Scientist: The target is a SHOCT domain-containing protein from Qipengyuania sp., or possibly one domain of it: MANENKHLASFRAERMLDGESIVVWTKAVRDDQGFEGAAVLTNQRVAFIRKGLTSTRFEAWPLAQITSVETQRGMLWFRMVLHISGDHMTLKTADKDFGQAFADQLQRLRHDAKPKKEAAGEMSAIEQLERLASLRDAGAISDSEFATKKAELLAKI

Our starting design is a 67-residue minibinder: SAARYYRLYRRLRREGMSPDDAARRIFRLALRQGEDDELFAYLKARGDDDARTFARGIEAYVRREFA

In silico complex, binder last:
Amino acid sequence: MANENKHLASFRAERMLDGESIVVWTKAVRDDQGFEGAAVLTNQRVAFIRKGLTSTRFEAWPLAQITSVETQRGMLWFRMVLHISGDHMTLKTADKDFGQAFADQLQRLRHDAKPKKEAAGEMSAIEQLERLASLRDAGAISDSEFATKKAELLAKI
Amino acid sequence: SAARYYRLYRRLRREGMSPDDAARRIFRLALRQGEDDELFAYLKARGDDDARTFARGIEAYVRREFA
Repeated sequence: MANENKHLASFRAERMLDGESIVVWTKAVRDDQGFEGAAVLTNQRVAFIRKGLTSTRFEAWPLAQITSVETQRGMLWFRMVLHISGDHMTLKTADKDFGQAFADQLQRLRHDAKPKKEAAGEMSAIEQLERLASLRDAGAISDSEFATKKAELLAKI
Repeated sequence: SAARYYRLYRRLRREGMSPDDAARRIFRLALRQGEDDELFAYLKARGDDDARTFARGIEAYVRREFA
């Protein structure tokens, strides 16, 4: 009750959006920073928050705007790098398994936040190619898978 | 470099600082400089008794404060 992590408590009290719920959170350190904060994954965003004595550092990125997530399992830390156009956030976690689980949940929710391919027979071949390229760029399919599917789509013309 | 942190650790130990306190103090310096991974890798590669004690102190500190 009274022992909630202060960074998480600040997020709950001051930063949550309408309809937002926390999926998972973890203690985290920004790379090249020595200060503990919290990484928070919600149904809408990923955030970093650090409640300091005189100020709060808060950075949040909508799941749909994250272009890639890179992970590295190091000797001391699990490191994850979240990319958005022109910017990035690097987080370190000491619990490597929980850090990996956080990153896996982030990828799952990020993927679910993107438009799903539907059996809508009215999508043009060009729109399908654009969606296919988007999946490759997001890391959801390999370059090999992209090349195969692209050839299939072009054969329909 | 990483060797400098190791030498500082040994100096603090000679002056009577406990292994855990020396490890915490020096690792915080490395962490603020972005040299934490380099230091830890150096200690693991070195492998002598002092390096192992230092590395264990770092692991304990990280687990206590950041896990």

How does it sit?

Colleague: Every structure and outcome here is a prediction, with no measurement behind it. The binder's helices surround a target loop carrying M75, L76 and W77. Binder residues F27, F40, I58 and V62 rest against L76, while F40 and K44 meet M75, and V62 also reaches W77 and A94. D36 hydrogen-bonds to the target's W77 and forms a salt bridge with its K92, and D37 pairs with its R79. Binder L31 and R32 touch target G34 and F35. At the binder's tail, F66 lies against target V29, E36 and W77, and the backbone of A67 hydrogen-bonds to target K27.

Scientist: What does I58L+E65D do to the binder?

Colleague: It ranks worse than the start, with no reliable pose. Both mutations are in helix 4, where I58 touches the target's L76 and E65 grazes its K27 and E36. Leucine changes the branching and aspartate is a poorer helix former, so either could be responsible.

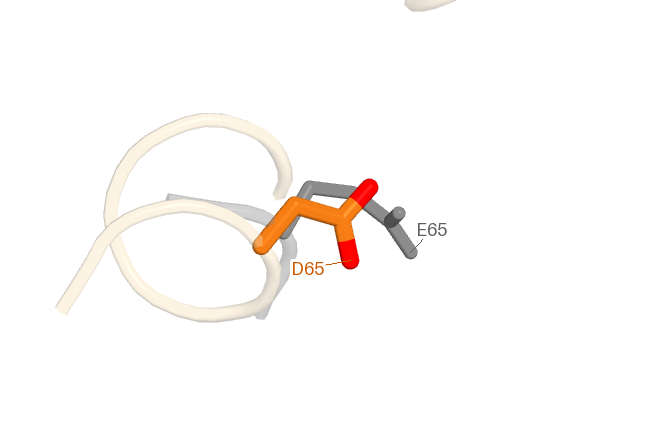
E65D, with no target residue near enough to draw; close-ups show old side chains in gray, new ones in orange and target residues in blue. Only one of the repeated predictions is pictured each time, with dashes for its possible hydrogen bonds; a bond that most other predictions lack is treated as absent in the text.

Scientist: And F27L+D37K?

Colleague: That mutant ranks far worse and cannot be placed with confidence. Lysine puts a positive charge where D37 pairs with the target's R79, which plausibly causes repulsion. The ring against target L76 goes too, so the blame stays shared.

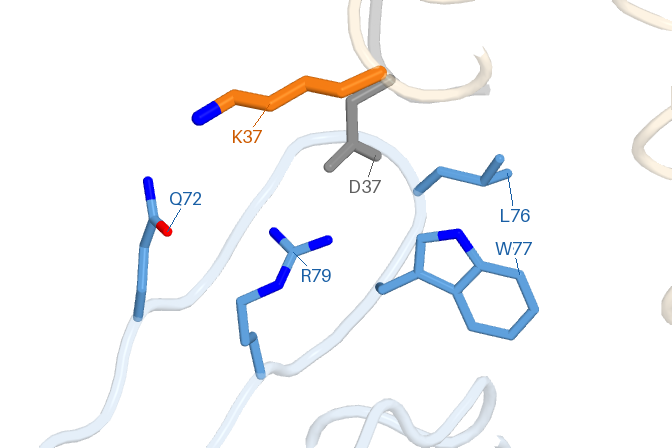
D37K, overlaid on the earlier design's pose, with target Q72, L76, W77 and R79.

Scientist: How does A60R+V62F fare?

Colleague: It outperforms the start in silico and becomes the incumbent. R60 makes no lasting target contact. F62 meets the same target residues as valine, L76, W77 and A94, and may fill that hydrophobic space more fully, though its effect is not isolated. The gain comes despite losing the D37 salt bridge, I58's contact with target L76 and F66's with target E36.

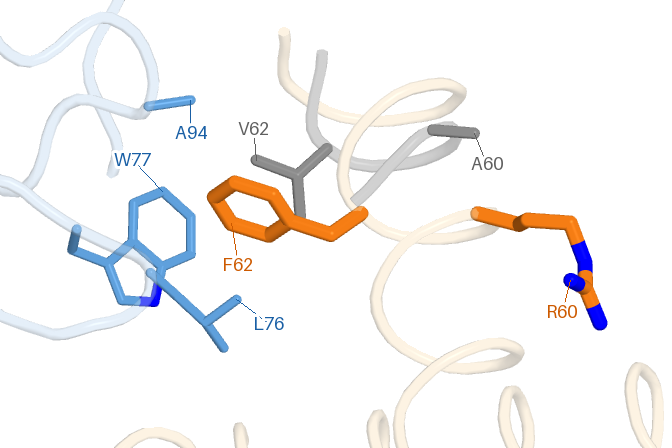
V62F and A60R, with target L76, W77 and A94.

Scientist: What about D37M+F66Y?

Colleague: It ranks far worse than the incumbent, and its pose is uncertain. D37 only skims the target loop at this stage, while F66 sits against target V29, G34 and W77. Tyrosine's hydroxyl may be awkward there, or losing the aspartate's charge may matter.

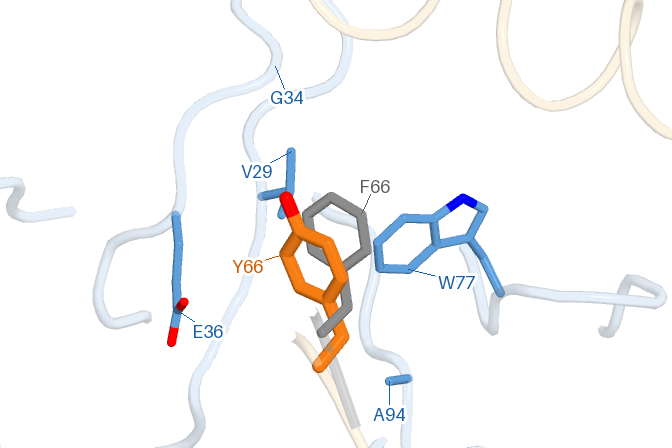
F66Y, with target V29, G34, E36, W77 and A94.

Scientist: Suppose the mutations are F62M+A67M.

Colleague: The mutant ranks better and takes over as incumbent. M62 keeps the contacts with target L76, W77 and A94, and M67 adds side-chain packing on A94 and D95, where alanine offered a backbone hydrogen bond to K27. The D37 salt bridge and F66's contact with target E36 return. Flexible methionines may let the binder settle more comfortably.

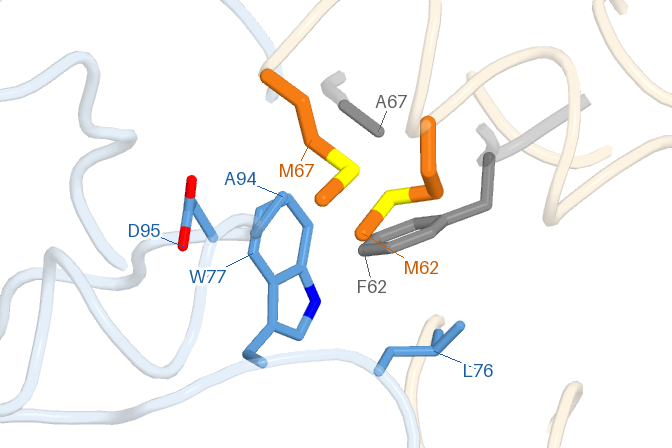
F62M and A67M, with target L76, W77, A94 and D95.

Scientist: Where does R28H+F40I land?

Colleague: Far below the incumbent in the ranking. H28 lies against the target's F35, which arginine hardly reaches, and I40 still meets M75 and L76, so the contacts alone don't explain it. Isoleucine might cover that pair less well than a broad ring.

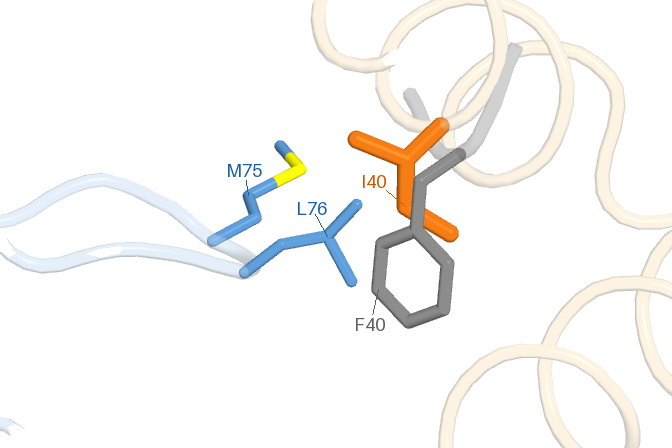
F40I, with target M75 and L76.

Scientist: And F27M+E65R?

Colleague: This one ranks better, so both mutations carry forward. R65 forms a salt bridge with the target's E36, replacing a like charge with an opposite one, which is a plausible source of the gain. M27 only brushes target L76, and the binder's L31 and M62 lose contact with G34 and A94, respectively.

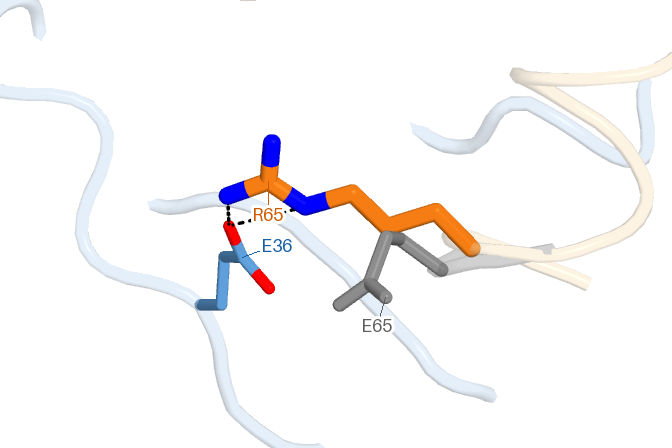
E65R, with target E36.

Scientist: What happens with M62Q+R65L?

Colleague: It underperforms badly in silico, with no dependable pose. Glutamine brings a polar amide to where M62 rests on the target's W77, and leucine cannot pair with its E36. Either mismatch could hurt.

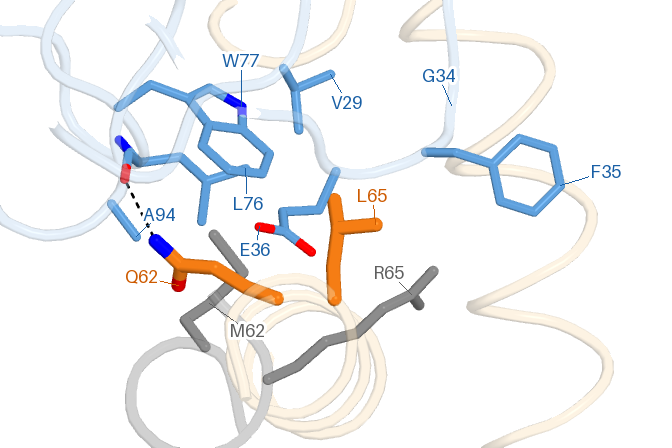
R65L and M62Q, with target V29, G34, F35, E36, L76, W77 and A94.

Scientist: How about D36W+A41M?

Colleague: The mutant ranks far worse, and its placement is unclear. D36 hydrogen-bonds to the target's W77, and a bulky tryptophan cannot accept that bond as a carboxylate does. A41 scarcely reaches target M75, so I suspect position 36 more, without proof.

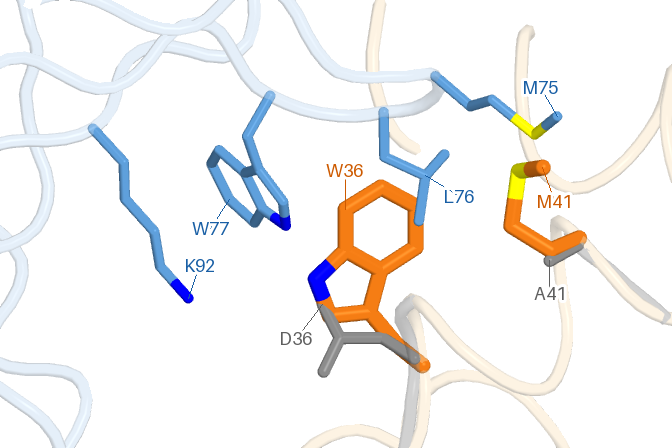
D36W and A41M, superimposed on the earlier design's pose, with target M75, L76, W77 and K92.

Scientist: What comes of F40A+F66L?

Colleague: A far worse ranking. A40 keeps target L76 but loses M75, and L66 keeps V29, E36 and W77 but loses A94. Elsewhere, binder L31 gains contact with W77, M62 with A94, and Y61 hydrogen-bonds to E36. Those additions apparently cannot make up for two missing rings.

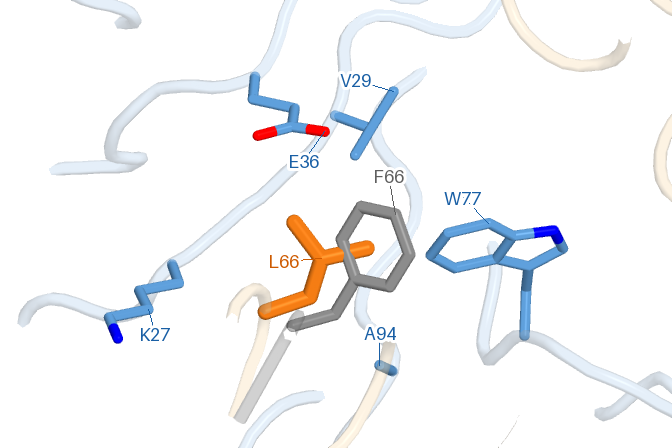
F66L, with target K27, V29, E36, W77 and A94.

Scientist: And R65H alone?

Colleague: It ranks worse. The salt bridge to the target's E36 dwindles to a glancing contact. Histidine is shorter and mostly uncharged at neutral pH, so this single mutation supports the value of a long, positive side chain here.

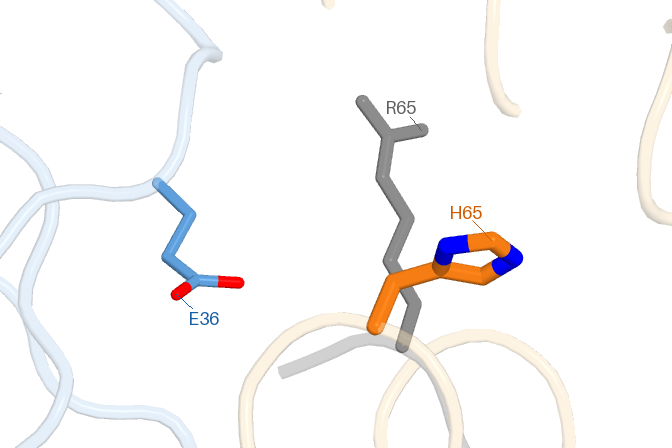
R65H, with target E36.

Scientist: What does L31F+D36H give?

Colleague: A mutant that ranks far worse and has no convincing pose. L31 sits at the edge of the target's W77, where phenylalanine could crowd the site, and histidine replaces the carboxylate that hydrogen-bonds to that same residue. The two effects cannot be separated.

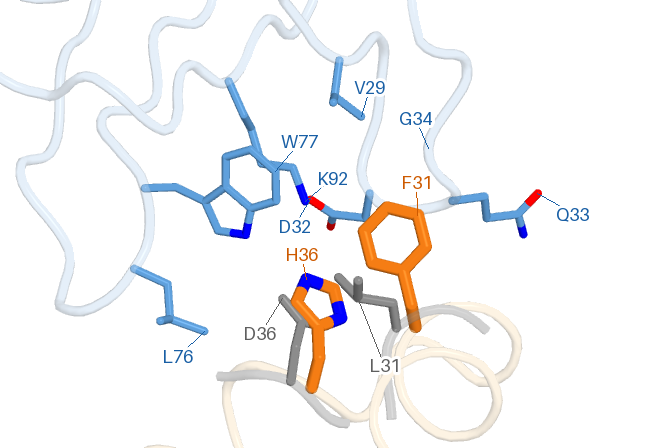
D36H and L31F, with target V29, D32, Q33, G34, L76, W77 and K92.

Scientist: How does R65H+F66T compare?

Colleague: It underperforms by a wide margin in silico, without a trustworthy pose. R65H alone costs less, so F66T seems to add damage. Small, polar threonine is unlikely to span target V29, E36, W77 and A94 as the ring does.

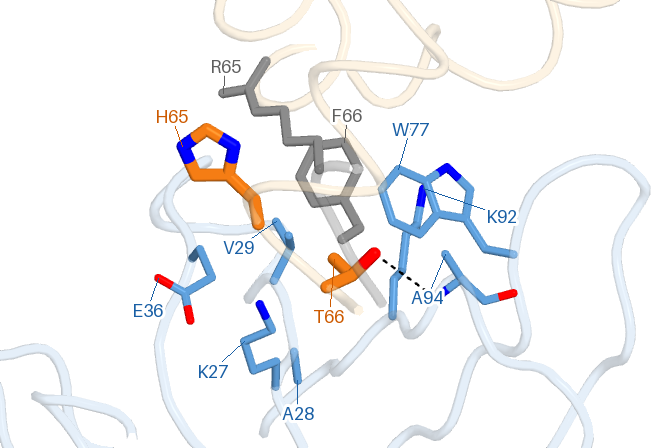
F66T and R65H, with target K27, A28, V29, E36, W77, K92 and A94.

Scientist: What about A41I?

Colleague: It ranks about level with the incumbent, which stays. Isoleucine, like alanine, only grazes the target's M75, so the extra bulk seems to find little use. A backbone hydrogen bond appears between binder R65 and target K27, with no evident benefit.

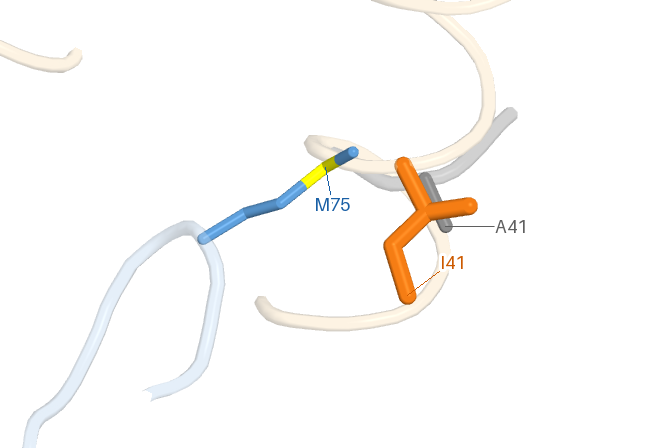
A41I, with target M75.

Scientist: And L29R?

Colleague: It ranks better and is the new incumbent. Neither side chain, in helix 2, keeps contact with the target. The R65 backbone bond to target K27 appears again, but A41I gains that too without improving, so contacts leave the result unexplained. Arginine may simply suit the binder's own surface.

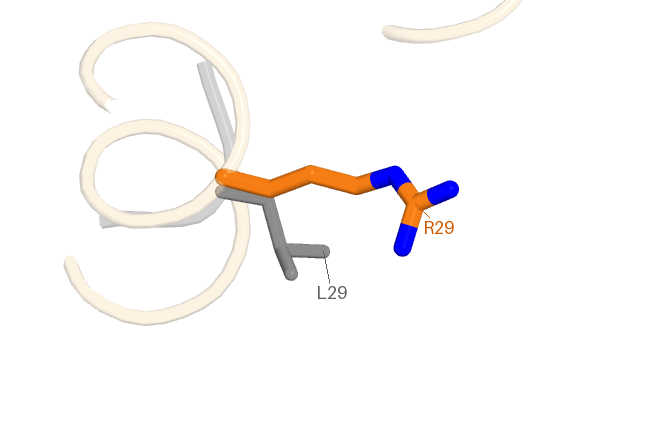
L29R, with no target residue within drawing range.

Scientist: How does L31I+A41L do?

Colleague: That pair ranks worse. I31 sits more closely on the target's W77, L41 still hardly reaches M75, and D36 gains a salt bridge with K92. However, binder R65 and M67 both lose their backbone bonds to target K27, so tighter packing in one place may unsettle the tail.

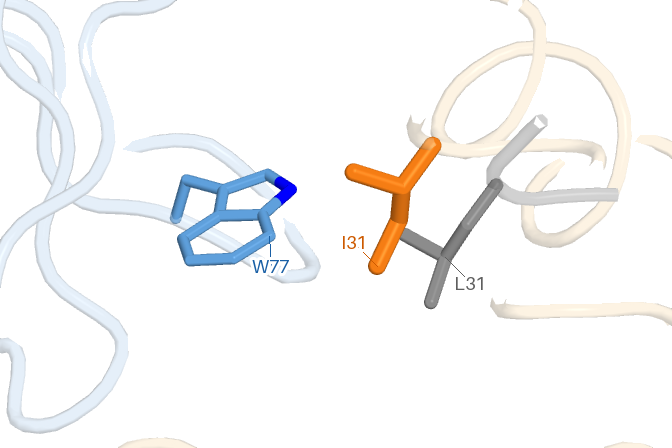
L31I, with target W77.

Scientist: What of L31A+F66I?

Colleague: It ranks far worse, with no well-defined pose. Alanine probably gives up the light touch on the target's W77, while isoleucine trades the broad ring at 66 for a compact branch. The latter removes more interface, making it the likelier cause.

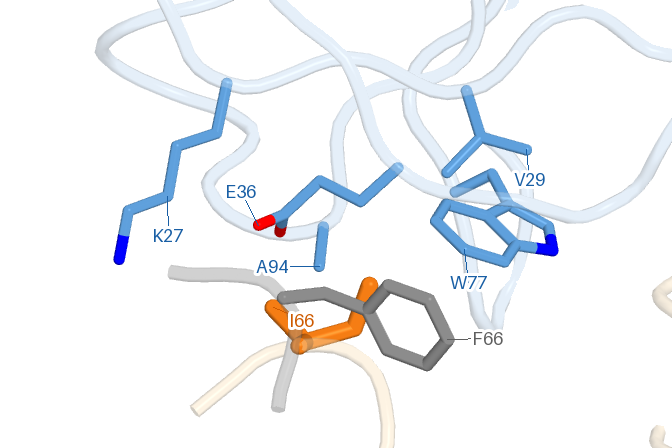
F66I, with target K27, V29, E36, W77 and A94.

Scientist: And D36P+F66L?

Colleague: The mutant underperforms heavily in silico, and no firm pose emerges. Proline lacks the carboxylate that bonds to the target's W77 and constrains the backbone in helix 3. Leucine also shrinks the side chain at 66, so both may contribute.

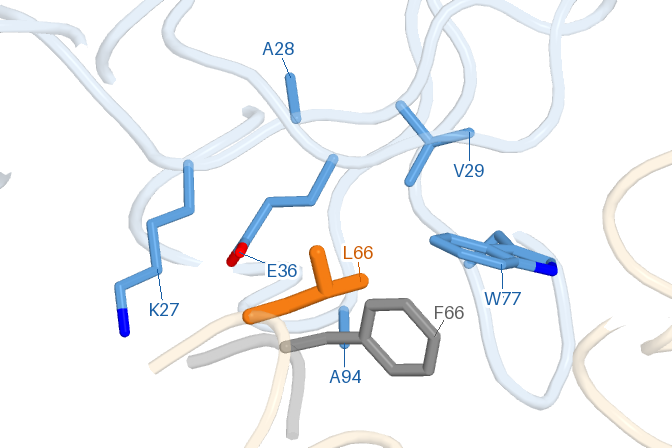
F66L, with target K27, A28, V29, E36, W77 and A94.

Scientist: What does M27F+F66L do?

Colleague: It ranks worse. F27 restores packing on the target's L76, but L66 holds only E36 and W77, losing V29 and A94. Binder D36, Y61 and M62 gain contacts with target K92, E36 and A94, respectively, to no net benefit. The drop is smaller than with the other F66L mutants, suggesting that F40A and D36P carry costs of their own.

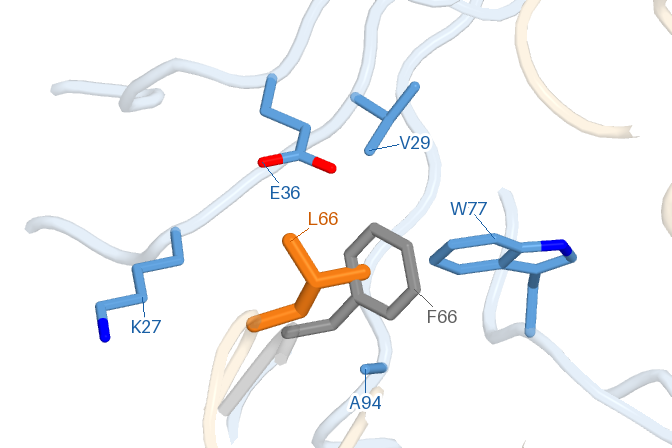
F66L, with target K27, V29, E36, W77 and A94.

Scientist: Which design comes out best overall?

Colleague: The one carrying F27M+L29R+A60R+V62M+E65R+A67M, which ranks far better than the start and has a confidently predicted interface: SAARYYRLYRRLRREGMSPDDAARRIMRRALRQGEDDELFAYLKARGDDDARTFARGIERYMRRRFM

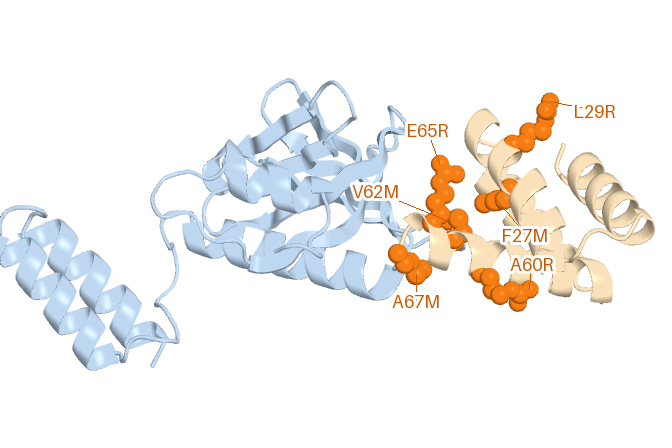
The final complex, with the target pale blue, the binder pale orange and side chains that differ from the start as orange spheres.

Scientist: So what does this target want from a binder?

Colleague: The predictions favor hydrophobic cover for its M75, L76 and W77 loop, with matching charges around it. On the binder, that means phenylalanine at 40 against M75 and L76, with K44 alongside M75, methionine at 62 on W77, and phenylalanine at 66 spanning V29, E36, W77 and A94. Methionine at 67 extends the packing to A94 and D95.

For polar contacts, they favor binder D36 bonding to W77, D37 pairing with R79, and a long, positive R65 reaching E36, while the backbone at 65 and 67 holds K27. Arginine at 29 helps without a steady target contact.

Mutants that replace F40, F66 or D36, give position 37 a positive or nonpolar side chain, or put glutamine at 62 all rank worse, though each carries a second mutation. The cleanest warning is against swapping R65 for histidine. Extra bulk at 41 brings no predicted gain, and new contacts elsewhere do not rescue the mutants that give up these central ones.